# Side-chain chemistry of a minibinder against a YdhG-like protein

The target was a YdhG-like domain-containing protein from Flavobacteriaceae.

Target sequence: MKPNPELKKFIKPYDEDIQKLTLELRNFIIDLVPQTNELIWDNYNAVAMAYSKSKKLKDAFCHIAVYTQHVNFGFNRGAELTSGNLKLNGKGKLIRHISIKKMKSFPKDEIKTLIWEAVGISEHLNRNLKDKNKKPKSIVMSVSEKKIRPNGNQNLKGL

Starting minibinder: MKEMTEEEKKEMKKLVNIAANFLREKKAKGGKLTDNQIDQAWWITIHFLGPDEVKELAKKVLKE

The two are predicted to dock like this:
């Protein structure tokens, strides 16, 4: 699945290292789970991408949230994941994540195992997802009118 | 489970208010809240609220 041109547009105001990291992380997910859709929100405080075999966030197994100086790689049901020894961050009931500044620091093997477990959980909770989605799509879900984003003067409020 | 700092509590309150006002605007326009609108509010508050907490926020807005 090629990058949606709108995704590249949404991340263009970010530093080039963050743009590259975002695309590398998305390519990692899509290469691992080629049947996934990519659901994109150009939202208030982040560019967010959810990865789901349906078109609904509730079925997403992982996500990327793009911030000014890092990218969060998250699991929508991360508290239920049991594979491996990677410690995930999060204070909430269900969502867990790691913060990534460079692809070099991205724990690919541990994350790969967690992604496969997360996909399995999503398919167990919604059995219609199994063997579904022969035409994966990259879809813009919304573009927020109000954003707290860099404009070249590093004035980053609400981050 | 870690307790939030005072700065984190202030940021949570700010983002929750922004999400709630977003949902109020959408309710006023359409009379209801769609799943995608609730998802937009969730992304605003993702560091503090889970999906169930955002659904509760949406319920409060709908009762107003």
């Amino acid at each position: 699945m090629k990058p949606n041109p709108e995704l590249k547009k949404f991340i263009k105001p970010y530093d080039e290292d963050i743009q590259k990291l975002t695309l590398e992380l998305r390519n990692f997910i899509i290469d691992l789970v080629p049947q996934t859709n990519e659901l994109i929100w150009d939202n208030y405080n982040a560019v967010a991408m959810a990865y789901s075999k349906s078109k609904k966030l509730k079925d997403a197994f992982c996500h990327i949230a793009v911030y000014t100086q890092h990218v969060n790689f998250g699991f929508n049901r991360g508290a239920e994941l049991t594979s491996g020894n990677l410690k995930l961050n999060g204070k909430g009931k269900l969502i867990r994540h790691i913060s990534i500044k460079k692809m070099k620091s991205f724990p690919k093997d541990e994350i790969k195992t967690l992604i496969w477990e997360a996909v399995g959980i999503s398919e167990h909770l919604n059995r219609n997802l199994k063997d579904k989605n022969k035409k994966p799509k990259s879809i813009v879900m919304s573009v927020s009118e109000k954003k707290i984003r860099p404009n070249g003067n590093q004035n980053l409020k609400g981050l | 489970m870690k307790e939030m700092t005072e700065e984190e509590k202030k940021e949570m309150k700010k983002l929750v208010n922004i999400a709630a006002n977003f949902l109020r605007e959408k309710k006023a326009k359409g009379g209801k809240l769609t799943d995608n609108q609730i998802d937009q509010a969730w992304w605003i508050t993702i560091h503090f609220l889970g999906p169930d907490e955002v659904k509760e926020l949406a319920k409060k807005v709908l009762k107003e």

All structures and binding outcomes described here were predicted by computation, and none was measured.

## Helix 2 and the loop that follows it

The sequence containing Q40V was predicted to bind the target far more loosely than the starting design. Binder Q40, in helix 2, had rested against target S142 and hydrogen-bonded to it, while its backbone bonded to target N43. The variant could not be placed reliably on the target. Valine is short, nonpolar and branched close to the backbone, so it may have suited this polar site poorly.

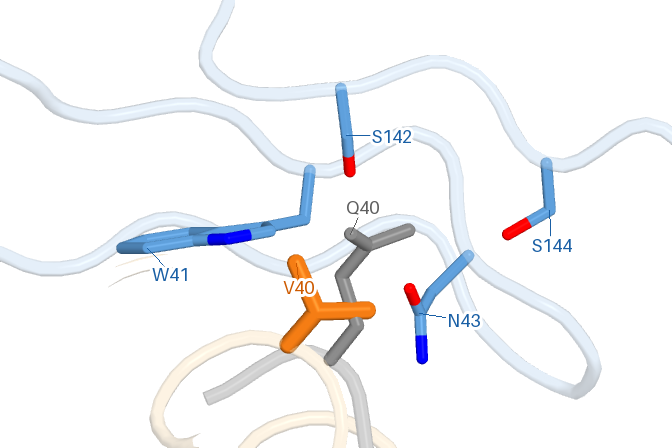
Q40V laid onto the earlier design's pose, with the old side chain in gray, the new one in orange, and target W41, N43, S142 and S144 in blue. The close-ups each come from a single predicted structure, whose polar contacts are dashed; the text counts only contacts that most of the models share.

The predicted outcome of D39I+I44Q was a greatly destabilized complex. In the starting design, binder D39 lay against target W41 and L57, and binder I44 met target Y44 while its backbone bonded to target N45. No dependable binding geometry emerged for the variant. Placing a polar amide beside the tyrosine ring may have cost hydrophobic contact, but either substitution could have been responsible.

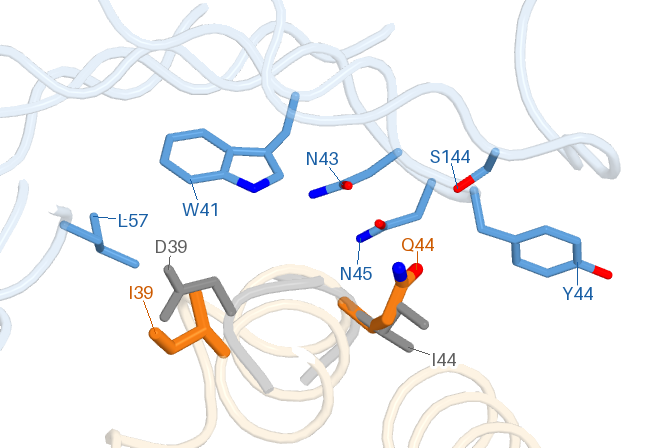
D39I+I44Q beside target W41, Y44, N45 and L57.

With H47P, the binder was expected to bind more tightly, and this variant became the running best. Binder H47, in the loop after helix 2, had hydrogen-bonded to target Y67 and N72, whereas proline sat against target H97. Binder W43 also gained contact with target M49, although binder Q40 lost its hydrogen bond to target S142 and binder I46 left target H63. Proline restricts the backbone and may have held the loop in a shape worth more than the lost bonds.

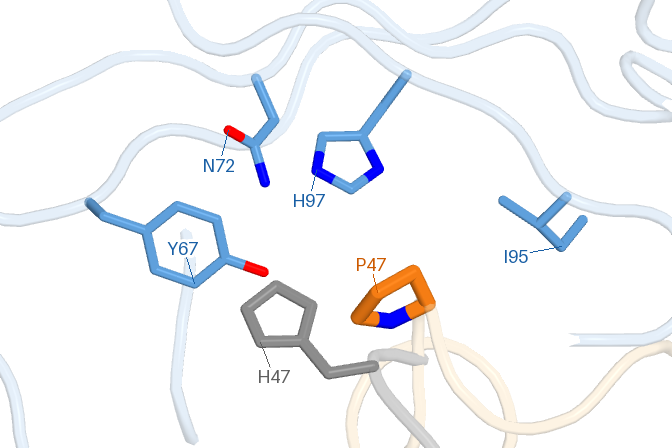
H47P with target Y67, N72, I95 and H97.

Under W43H+F48Y, the interface was predicted to become far weaker than that of the running best. Binder W43 had nestled among target W41, N43, A48, M49, A50, L57 and H63, mostly strand residues, while binder F48 only grazed target G92. The variant had no trustworthy placement. Histidine covers much less surface than tryptophan, which made W43H the likelier cause, though it was not tested alone.

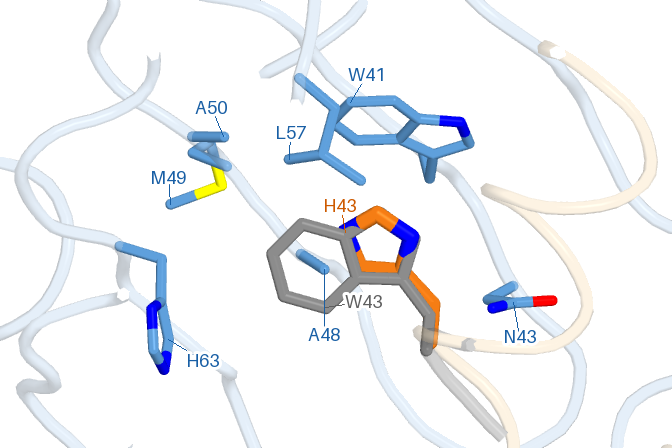
W43H among target W41, N43, A48, M49, A50, L57 and H63.

The binder with E8W+P47L was predicted to underperform the running best by a wide margin. Binder E8, in helix 1, had formed a salt bridge with target K91, and binder P47 had met target H97. The new arrangement was too uncertain to read. Tryptophan cannot supply the negative charge, and leucine cannot restrain a loop as proline does, so both losses may have mattered.

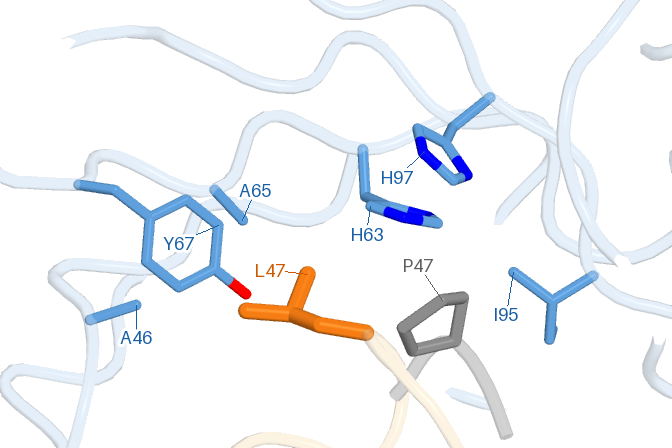
P47L overlaid on the earlier design's pose, near target H63, Y67, I95 and H97.

The sequence containing Q40I was predicted to bind more loosely than the running best. Binder Q40 had still offered a backbone hydrogen bond to target N43 and contact with target S142, but isoleucine only brushed those residues and target W41. New contacts from binder I46 to target H63 and I95 did not compensate. Together with Q40V, this suggested that the site preferred long, polar glutamine to a β-branched hydrophobic side chain.

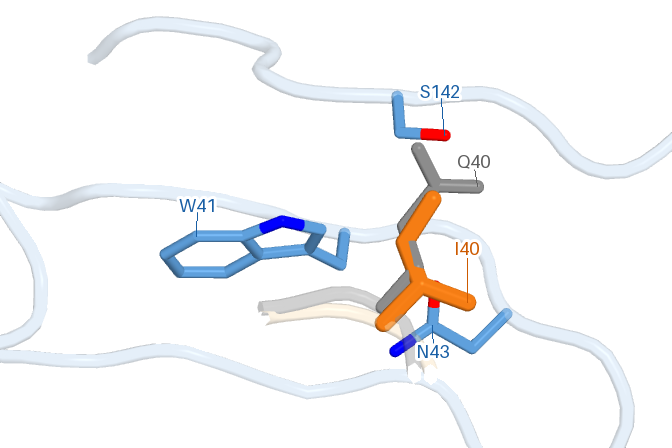
Q40I next to target W41, N43 and S142.

## Helix 3 and its neighbors

The computed outcome of D39A+P51L was a more stable complex, and both substitutions joined H47P in the running best. Binder A39 kept the contact with target W41 but gave up target L57. In helix 3, binder P51 had only skimmed target L94, whereas leucine settled against target L57 and K58. Binder N36 gained packing against target M141 and binder W42 against target H63, while the backbone bond from binder I44 to target N45 disappeared. Removing a charge from a hydrophobic patch and adding a leucine at its edge could each have helped, but their shares were not separated.

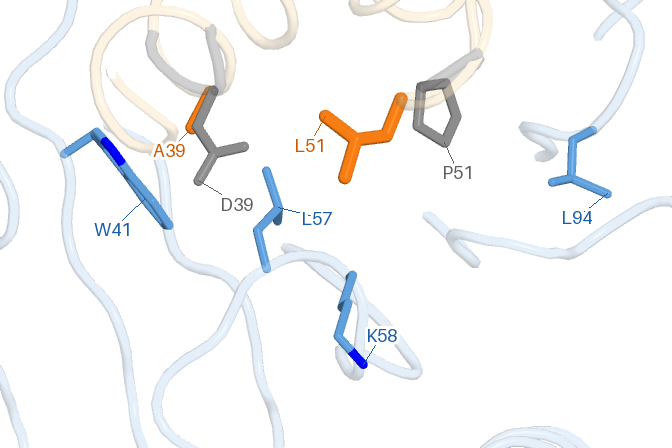
D39A+P51L with target W41, L57, K58 and L94.

With E53L, the binder was expected to bind far less tightly than the new running best. Binder E53, in helix 3, had lain against target K93, but leucine found no lasting partner. The binder also shifted on the target, and its W42 lost contact with target H63. An acidic side chain near the lysine may have helped to orient the binder, even without a modelled salt bridge.

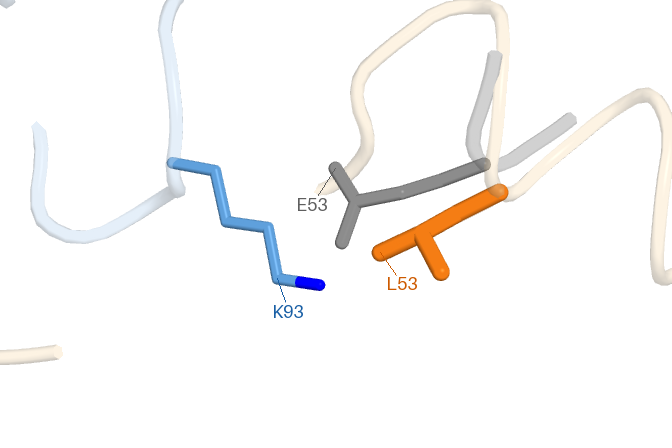
E53L and target K93.

Under P47Y, the interface was predicted to become much weaker. Binder P47 had fitted against target H97, and with tyrosine there was no credible bound arrangement. Proline had now ranked above histidine, tyrosine and, in a paired substitution, leucine. The loop probably benefited from a compact, rigid residue here.

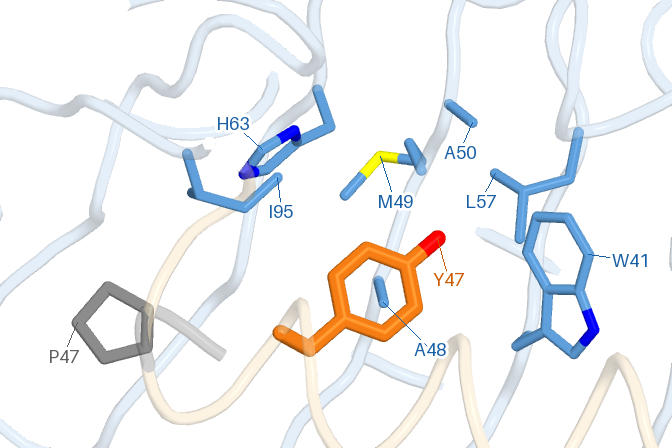
P47Y superimposed on the earlier design's pose, with target W41, A48, L57, H63 and I95.

## Along the face of helix 2

The binder with D35E was predicted to roughly match the running best, and the substitution was not carried forward. Binder D35 had no consistent target contact, while the longer glutamate reached target K56 and formed a salt bridge. Exposed ion pairs often repay little more than the cost of displacing water and ordering flexible side chains, which may explain the lack of gain.

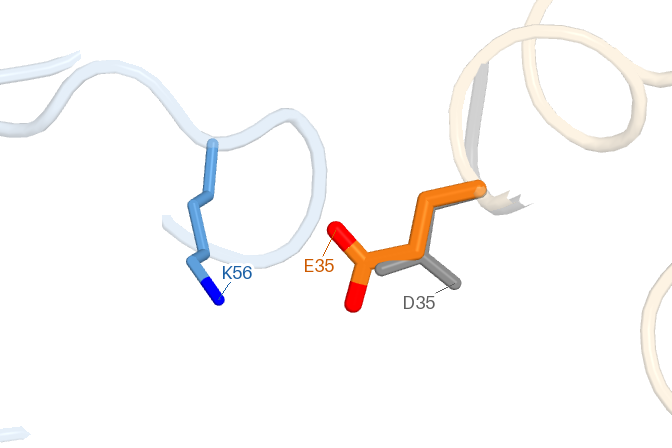
D35E and target K56.

The sequence containing K14Y+W42N was predicted to bind more loosely than the running best. Neither lysine nor tyrosine at binder position 14, in helix 1, engaged the target consistently. Binder W42 had spanned target L57, H63 and I95, whereas asparagine only grazed L57. Binder I44 and I46 picked up contacts, but binder E8 lost packing against target K91 and binder W43 against target M49. Losing the large ring was the likelier cause, although an indirect effect of K14Y remained possible.

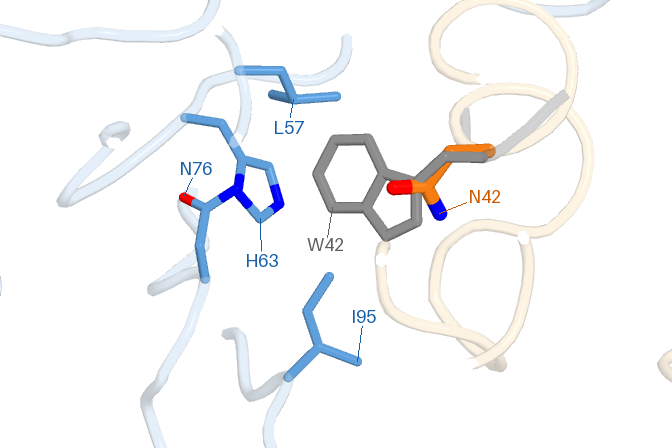
W42N with target L57, H63, N76 and I95.

The modelled outcome of N36R+E53Q was a much less stable complex. Binder N36 had hydrogen-bonded to target W41 and to the backbone of target M141, but arginine lay against target S142 instead. Binder Q53 kept only a faint contact with target K93. Binder W42 lost target H63, as it had with E53L, although binder I44 regained its backbone bond to target N45. Both the short amide at position 36 and the charge at position 53 may have been missed.

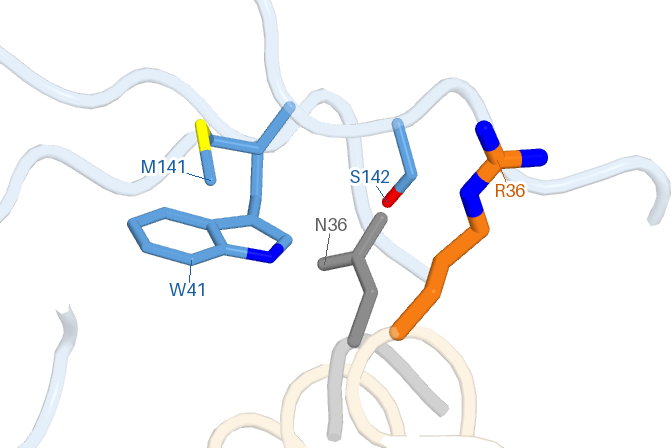
N36R beside target W41, M141 and S142.

With A39D+W43Q, the binder was expected to bind less tightly than the running best. The restored aspartate met target L57, where alanine had met target W41. Binder Q43 retained contact with target W41, N43 and A48, and hydrogen-bonded to target N43 and the backbone of target A46, but it lacked tryptophan's reach to target M49, A50 and H63. Binder W42 and E53 gained contacts, while binder E3 and E8 lost their hold on target K91. The new polar bonds apparently could not offset the smaller side chain, the returned charge, or both.

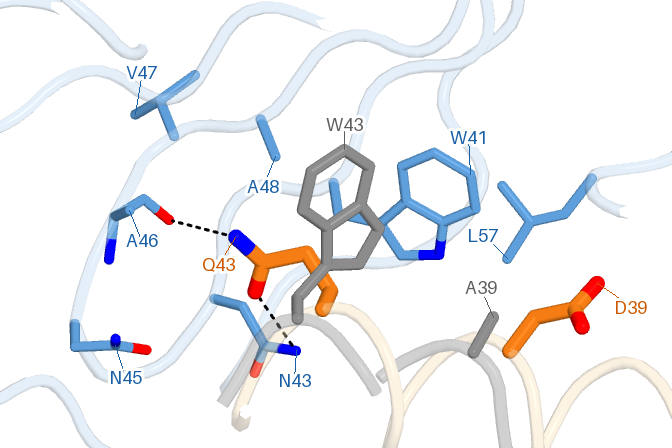
A39D+W43Q with target W41, N43, A46, A48 and L57.

## The N-terminal loop and helix 1

Under K2R+L49R, the interface was predicted to become weaker. Binder position 2 lightly touched target K91 both before and after, as did binder loop position 49 with target I95, so the contacts did not explain the result. Added positive charge near a lysine-rich target loop was one possible cause.

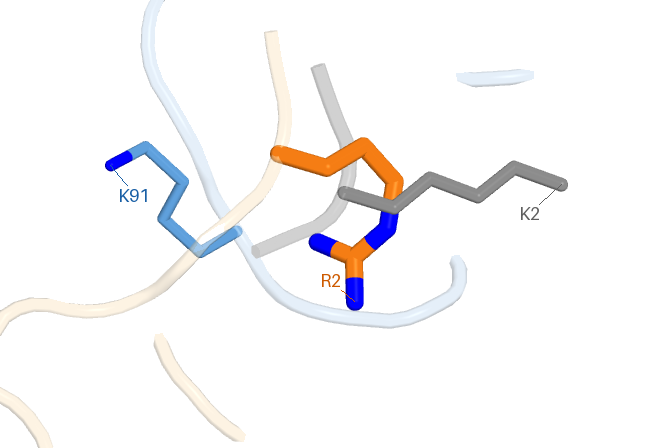
K2R near target K91.

The binder with E3Y+I18V was predicted to perform about as well as the running best, which stayed in place. Binder position 3 bonded to target K91 through its backbone, an interaction that tyrosine preserved. In helix 1, binder V18 leaned on target Y44 as isoleucine had. Both positions seemed tolerant of changes that left these interactions intact.

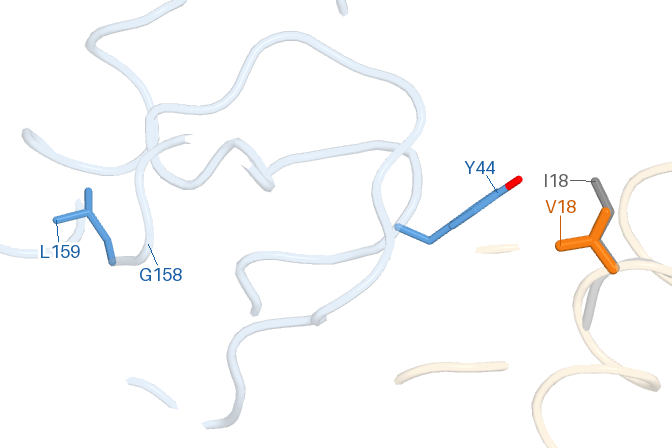
I18V with target Y44, G158 and L159.

The sequence containing I18F was predicted to bind with essentially unchanged tightness and was not kept. Phenylalanine maintained the contact with target Y44, while binder Q40 gained packing against target N43 and binder W43 a backbone bond to target N45. With valine, isoleucine and phenylalanine all accepted, side-chain size appeared to matter little here.

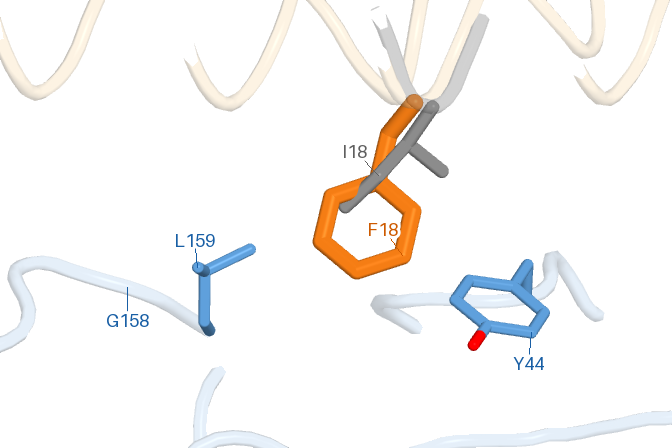
I18F with target Y44, G158 and L159.

## The interface as a whole

The best design of the series carried D39A+H47P+P51L. Its interface was modelled with confidence, and its predicted binding was far better than that of the start.

Final minibinder: MKEMTEEEKKEMKKLVNIAANFLREKKAKGGKLTDNQIAQAWWITIPFLGLDEVKELAKKVLKE

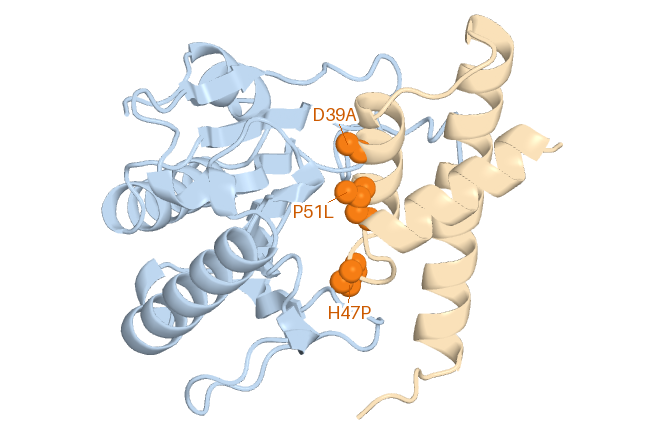
The final complex, with the target in pale blue, the binder in pale orange, and the side chains changed by D39A+H47P+P51L as orange spheres.

The predictions favored an interface built around binder helix 2, with large aromatic side chains at its center: W43 over the target strands around W41, A48 and H63, and W42 against target L57, H63 and I95. Beside them, they favored the amides of binder N36 and Q40 facing target M141 and S142, and hydrophobic binder I44 against target Y44. Small binder A39 and hydrophobic binder L51 were favored together, near target W41, L57 and K58. Except at position 40, this evidence came from paired substitutions.

Beyond that core, the predictions favored proline at binder position 47, against target H97, and glutamate at binder position 53 and probably position 8, facing target K93 and K91 respectively. Binder positions 3, 18 and 35 tolerated the changes tried, and extra contacts alone did not ensure a gain. On the binder, the predictions argued against shrinking either interface tryptophan, placing β-branched hydrophobic residues at position 40, adding bulk at position 47, removing the acids that faced those lysines and, less certainly, introducing arginine at position 36 or 49.